Nanobody mutations at a strand and helix of a HIT domain protein

A tyrosine marks this site on the target, a eukaryotic HIT domain-containing protein. It sits on a strand, with a lysine-bearing helix nearby and a polar loop earlier in the chain. The binder was a nanobody, numbered sequentially rather than by an antibody scheme. All structures and outcomes here came from a prediction model, and real binding may differ.

Target sequence: MENLSLCRRFDKILSKEINATIVYEDDKALAFRDIEPQAPVHVILIPKQRDGLTRLANAEKRHRDILGHLLYVAKKIGEQEKLQEGYRVVINDGPKGCQSTYHLHLHIMGGRQMKWPPG

Starting nanobody: QVQLQESGGGLVAAGGSLRLSCAASGNTSNIAYVGWYRQAPGKERELVASISSSGSTKYADSVKGRFTISRDNAKNTVYLAMASLKPEDTAVYYCAAQLATSTDEEGGIFYADVYWGQGTQVTVSS

Here is the predicted structure of the unmutated complex.
């Protein structure tokens, strides 16, 4: 159960073929605003190269550097978006984690009180 | 703050040519990218071509070899030269600019929100 059209959407955003509001870019990572935000700040952060990272569960030891980099970028986005009072970083994995796009991505959500429990 | 003004749209016969212009004014020194996008009825807005501040260009596959994006830095104007136009190129064409707000210590770039022009209609008759 994989929606290849959603994966191609991230590829098109990376190539700038479709409209997205870019928040951050470096040689390894790209971040853009979610088109259907679930919080006043809702940013999607992805690695530019899939490198087999369709989901977190597929990570291997060799992915530690990119995963660490993504979390560090998430922290920098939180600072840039002025989320000093806190935010939530979410990775959905697999169907029960509600993953709909099989290209690893982090959600950075903030700008309001986040609910407890998360799910 | 940046303002974008498009011009050059219109009606043209298939096989014909048009040149679109996007003049930028305001605080233009931090523009990182300028792009031309188009939206046909019932379709999502899509990138046609973009040019970076360093001059790097990108094109949609559907327009490669027919469209050329260029920049006149002295005039703060980006052009889209459209040749060999087809009815499928009929759309509202939008100019968009994205500004860089800061660069982190590792060379990562933070961007401001995108500024859009009002759009210009291009209609290609068969």

At the start, the binder's CDR3 lay along the target strand, with I109 and Y111 forming backbone hydrogen bonds to target E25 and V23. Binder F110 rested against target Y24 and the helix residues K76, I77 and Q80. Binder D104 and E106 paired with target K76, and D113 with target R33.

The first round changed K to H at position 58 and A to T at position 100, and was predicted to strengthen binding. In CDR2, K58 had put a positive charge near target K16, whereas the mostly neutral histidine only grazed target S15, K16 and E17. Relief of that repulsion was a plausible cause, although CDR3 position 100, without steady contact, changed too. Both mutations were kept.

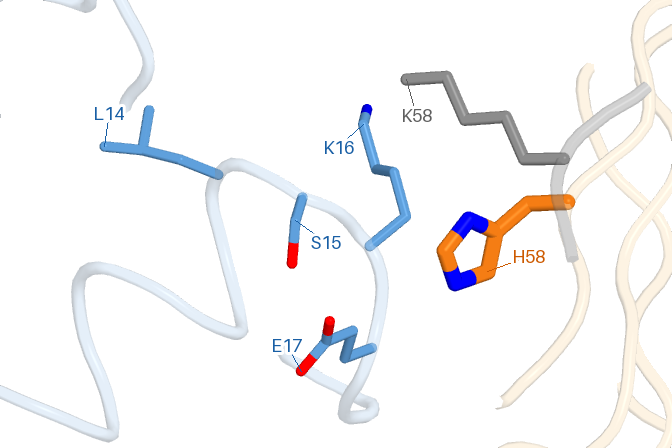
K to H at position 58 beside target S15, K16 and E17, with the old side chain gray, the new one orange and the target's residues blue. Each close-up shows one of several predicted models, with close polar atoms joined by dashes; some don't hold up in repeat predictions, and the text doesn't count them.

Next came Y to V at position 111 and D to Y at position 113, which ranked far worse. Binder Y111 had covered target I22 and V23, and D113 had formed a salt bridge with target R33. The variant had no reliable pose, perhaps because valine covers less surface and tyrosine cannot balance an arginine's charge.

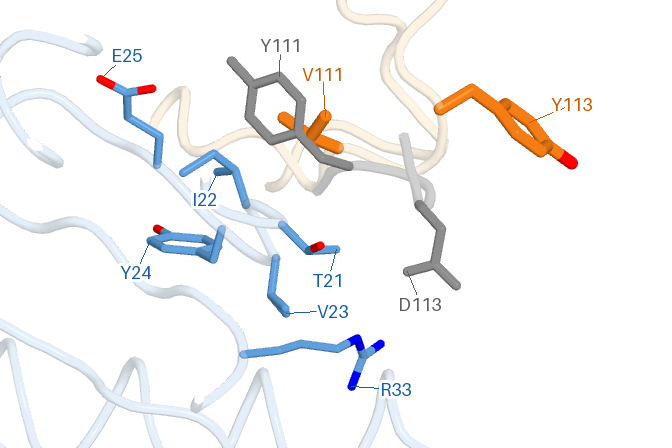
Y to V at position 111 and D to Y at position 113, with target I22, V23 and R33.

Y to G at position 33 with S to D at position 102 was expected to hurt. CDR1's Y33 had only brushed target K16, and CDR3's S102 target Q80. Such light contacts did not explain why the model could no longer place the binder confidently.

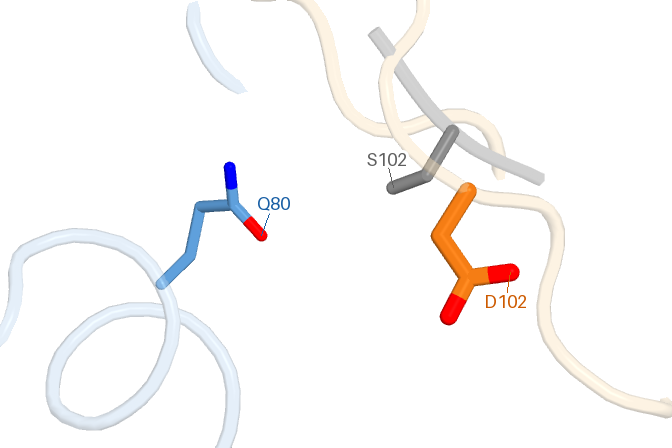
S to D at position 102 near target Q80.

With G to W at position 108 and I to V at position 109, the modelled interface deteriorated sharply. Binder G108 had lain close to target Y24, E25 and D26, just before the backbone bond from I109. No dependable pose remained, possibly because tryptophan needed room that glycine did not.

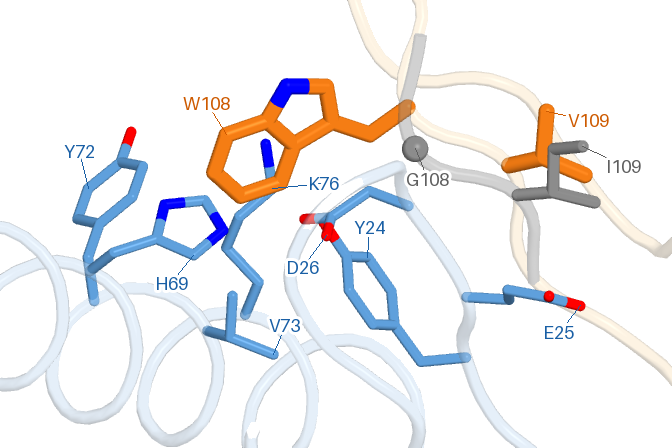
G to W at position 108 and I to V at position 109, with target Y24, E25, D26 and K76.

S to D at position 54 and I to T at position 109 proved superior by the score, and both were carried forward. CDR2 position 54 had no steady contact either way, and binder T109 kept the backbone bond to target E25. Threonine retains isoleucine's strand-favoring branch while being more polar, but the contacts showed no clear reason for the gain.

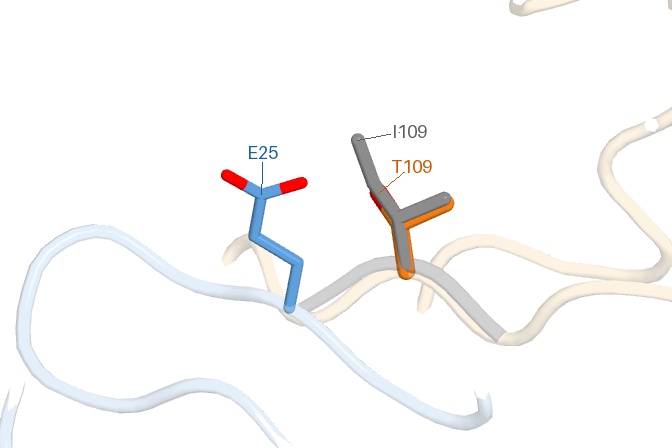
I to T at position 109 beside target E25.

The following round, Q to N at position 98 and D to Q at position 113, was predicted to weaken binding greatly. CDR3's Q98 had leaned on target I22 and hydrogen-bonded to its backbone, which the shorter asparagine might not reach. Glutamine at 113 removed the charge facing target R33. Either could explain the loss of a trustworthy pose.

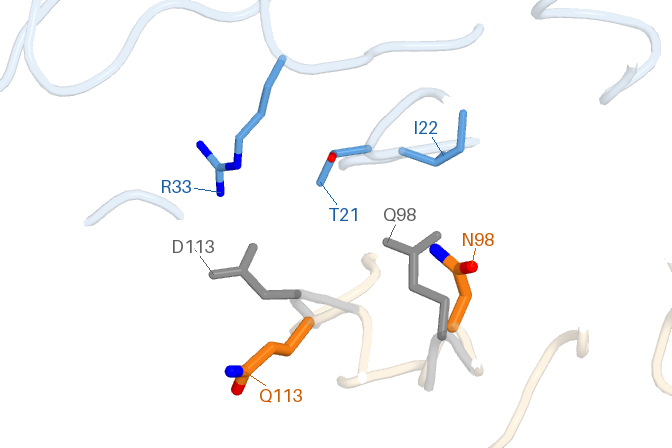
Q to N at position 98 and D to Q at position 113, with target T21, I22 and R33.

Changing H to K at position 58 and T to I at position 109 ranked worse than the best design so far. Binder H58 had rested on target K16 and E17. The restored lysine hydrogen-bonded to the backbone of target S15 but again brought positive charge against K16, while I109 kept its backbone bond. The result favored H58 and T109 as a pair without separating them.

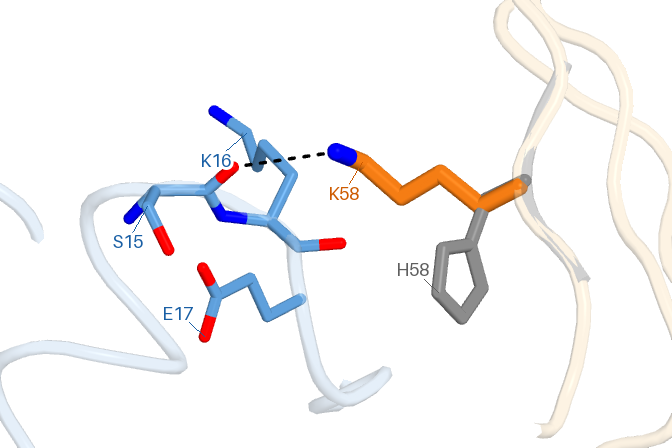
H to K at position 58 with target S15, K16 and E17, the old binder laid onto the new pose.

Y to F at position 33 and G to D at position 108 gave a design far inferior by the score, with an uncertain pose. Binder Y33, then lying against target K16, lost only its hydroxyl. Aspartate at 108 added bulk and negative charge where glycine had skirted the acidic target residues E25 and D26, making it the likelier culprit.

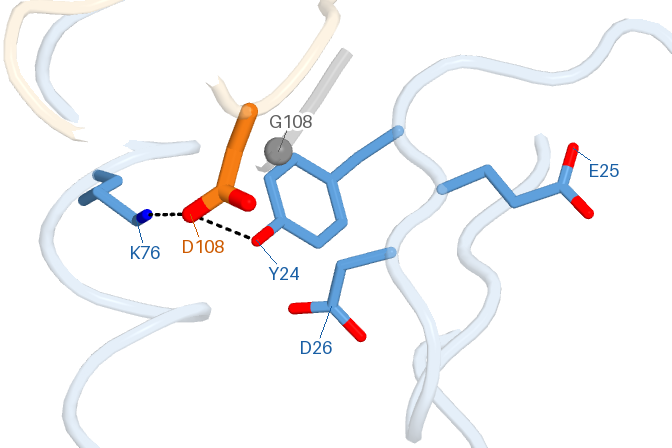
G to D at position 108 near target Y24, E25, D26 and K76.

D to N at position 104 together with Y to F at position 111 was expected to hurt. Binder N104 traded the salt bridge with target K76 for a hydrogen bond to target Y24, and binder E106 also let go of K76. Binder F111 kept its backbone bond and spread along the strand, but lacked tyrosine's hydrogen bond to target E25. The broader packing apparently did not repay these polar losses.

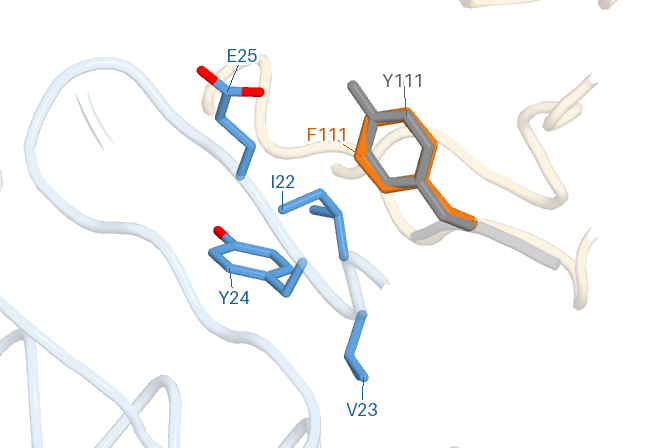
Y to F at position 111 along target I22, V23, Y24 and E25.

After T to L at position 101 and A to S at position 112, the modelled interface improved, and both mutations stayed. These CDR3 positions remained marginal, with 101 near target Q80 and 112 near target I22 and now T21. Binder F110 gained packing on target V23, while Y111 lost its side-chain contacts with V23 and E25, and E106 its salt bridge. The loop may have settled more favorably, though the contacts were mixed.

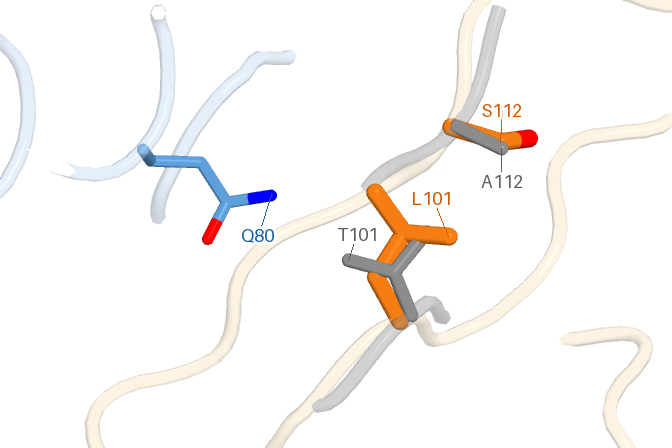
A to S at position 112 and T to L at position 101, with target Q80.

H to N at position 58 with T to I at position 103 left the ranking essentially unchanged, and neither was adopted. Binder N58 lay against target K16 as histidine had, and CDR3 position 103 made no lasting contact. This suggested that position 58 needed a neutral side chain more than a ring.

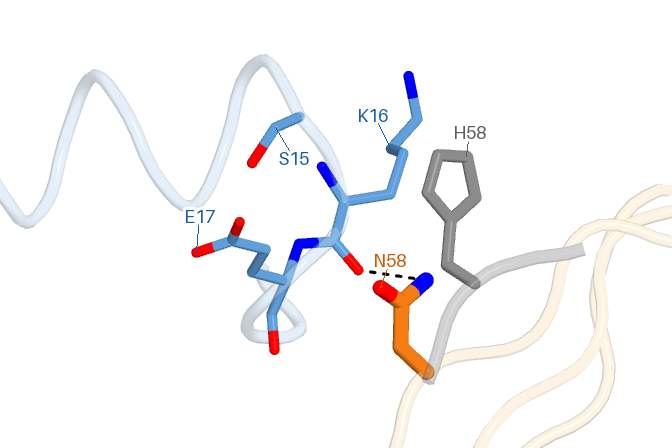
H to N at position 58 beside target S15, K16 and E17.

A large drop in predicted binding followed G to D at position 108 and S to D at position 112. Both binder residues had only skimmed the target, G108 by Y24, E25 and D26, and S112 by T21 and I22. The pose again became unreliable, consistent with crowding or repulsion at 108, although D112 may have contributed.

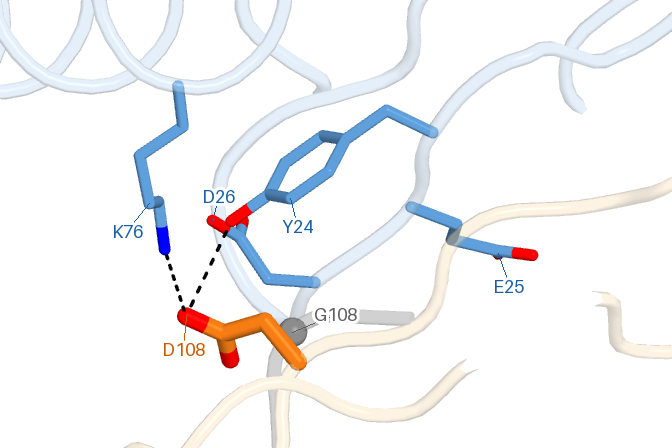
G to D at position 108, with target Y24, E25, D26 and K76.

N to S at position 30 and V to P at position 114 ranked better and became part of the best design so far. CDR1 position 30 had no steady contact, and binder P114 sat against target T21 as valine had. Proline restricts the backbone and may have steadied the end of CDR3, but its effect was not isolated.

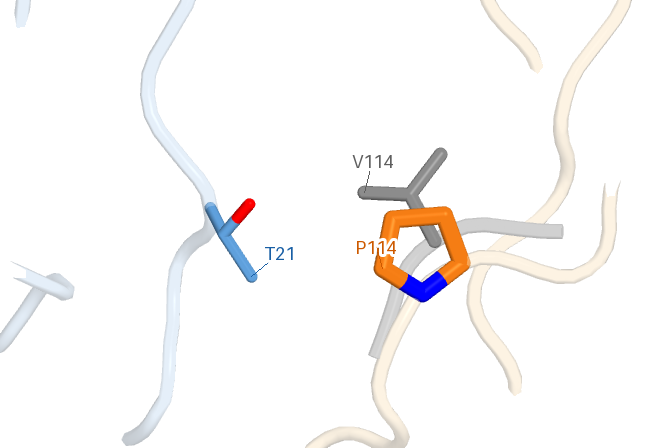
V to P at position 114 against target T21.

Y to D at position 33 and F to R at position 110 were expected to hurt badly. Binder F110 had nestled among target V23, Y24, K76, I77 and Q80, and arginine held on to Q80 alone. A positive group probably suited this largely nonpolar patch beside a lysine poorly. Binder D33 came faintly within reach of target K16 and E106 regained its salt bridge, without compensating.

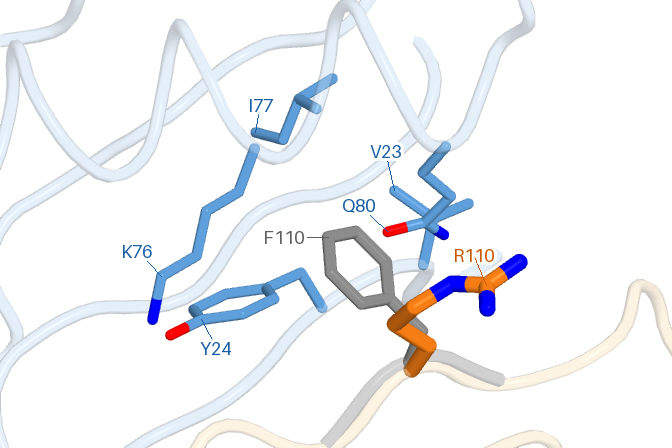
F to R at position 110 among target V23, Y24, K76, I77 and Q80.

The modelled interface also deteriorated severely with T to S at position 109 and F to V at position 110. Binder S109 preserved the backbone bond to target E25, and E106 again paired with target K76. Binder V110, however, reached only target Y24 and Q80, suggesting that a small hydrophobic side chain could not fill the space between strand and helix.

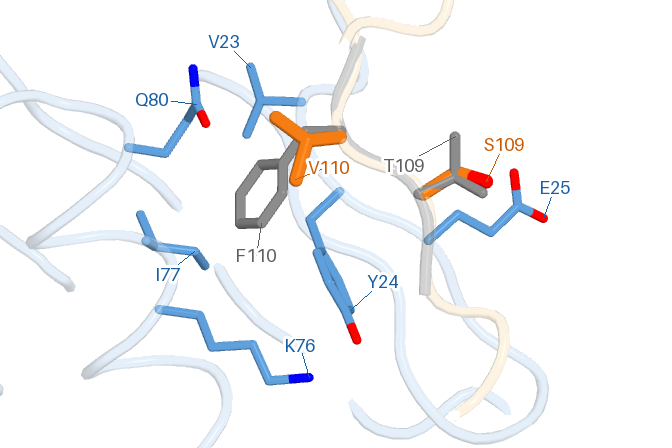
F to V at position 110 and T to S at position 109, with target V23, Y24, E25, K76, I77 and Q80.

V to M at position 34 and S to A at position 112 came out inferior by the score. CDR1 position 34 had no steady contact, and binder A112 grazed target I22 as serine had. Binder P114 lost its contact with target T21, hinting at a shift in CDR3 that either mutation could have caused.

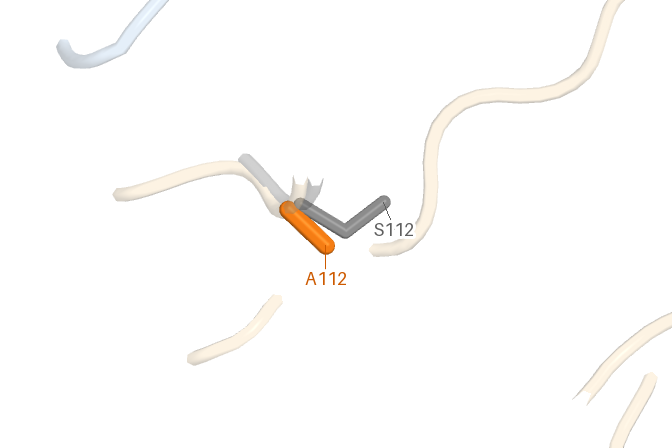
S to A at position 112, with no target residue close enough to be drawn.

The best design overall carried S30, D54, H58, T100, L101, T109, S112 and P114. It ranked far better than the start, and its predicted interface was moderately confident.

Final nanobody: QVQLQESGGGLVAAGGSLRLSCAASGNTSSIAYVGWYRQAPGKERELVASISSDGSTHYADSVKGRFTISRDNAKNTVYLAMASLKPEDTAVYYCAAQLTLSTDEEGGTFYSDPYWGQGTQVTVSS

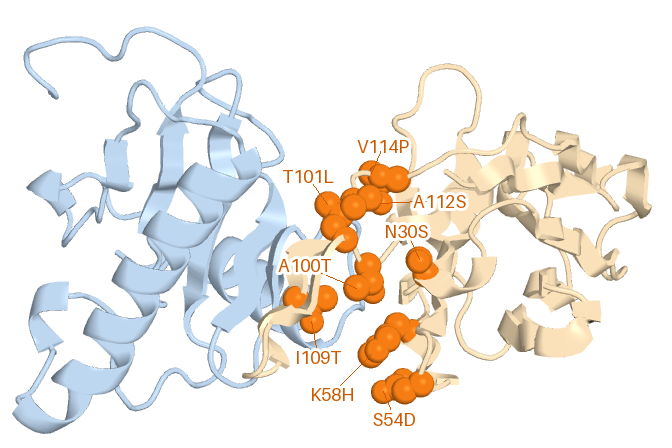
The whole final complex, with the target pale blue, the binder pale orange and the side chains that differ from the start as orange spheres.

For this target, the predictions favored a CDR3 that pairs with the strand through the backbones of positions 109 and 111, with threonine at 109 and tyrosine over target I22 at 111. They favored phenylalanine at 110, between target Y24 and the helix, over a small or charged residue. Around that core, the preferred designs held aspartates at 104 and 113 facing target K76 and R33, glutamine at 98 reaching the backbone of target I22, and proline at 114 on target T21. The modelled results argued against positive charge at 58, beside target K16, and against bulky or acidic replacements for G108. Because mutations came in pairs, each single-position preference remains an inference.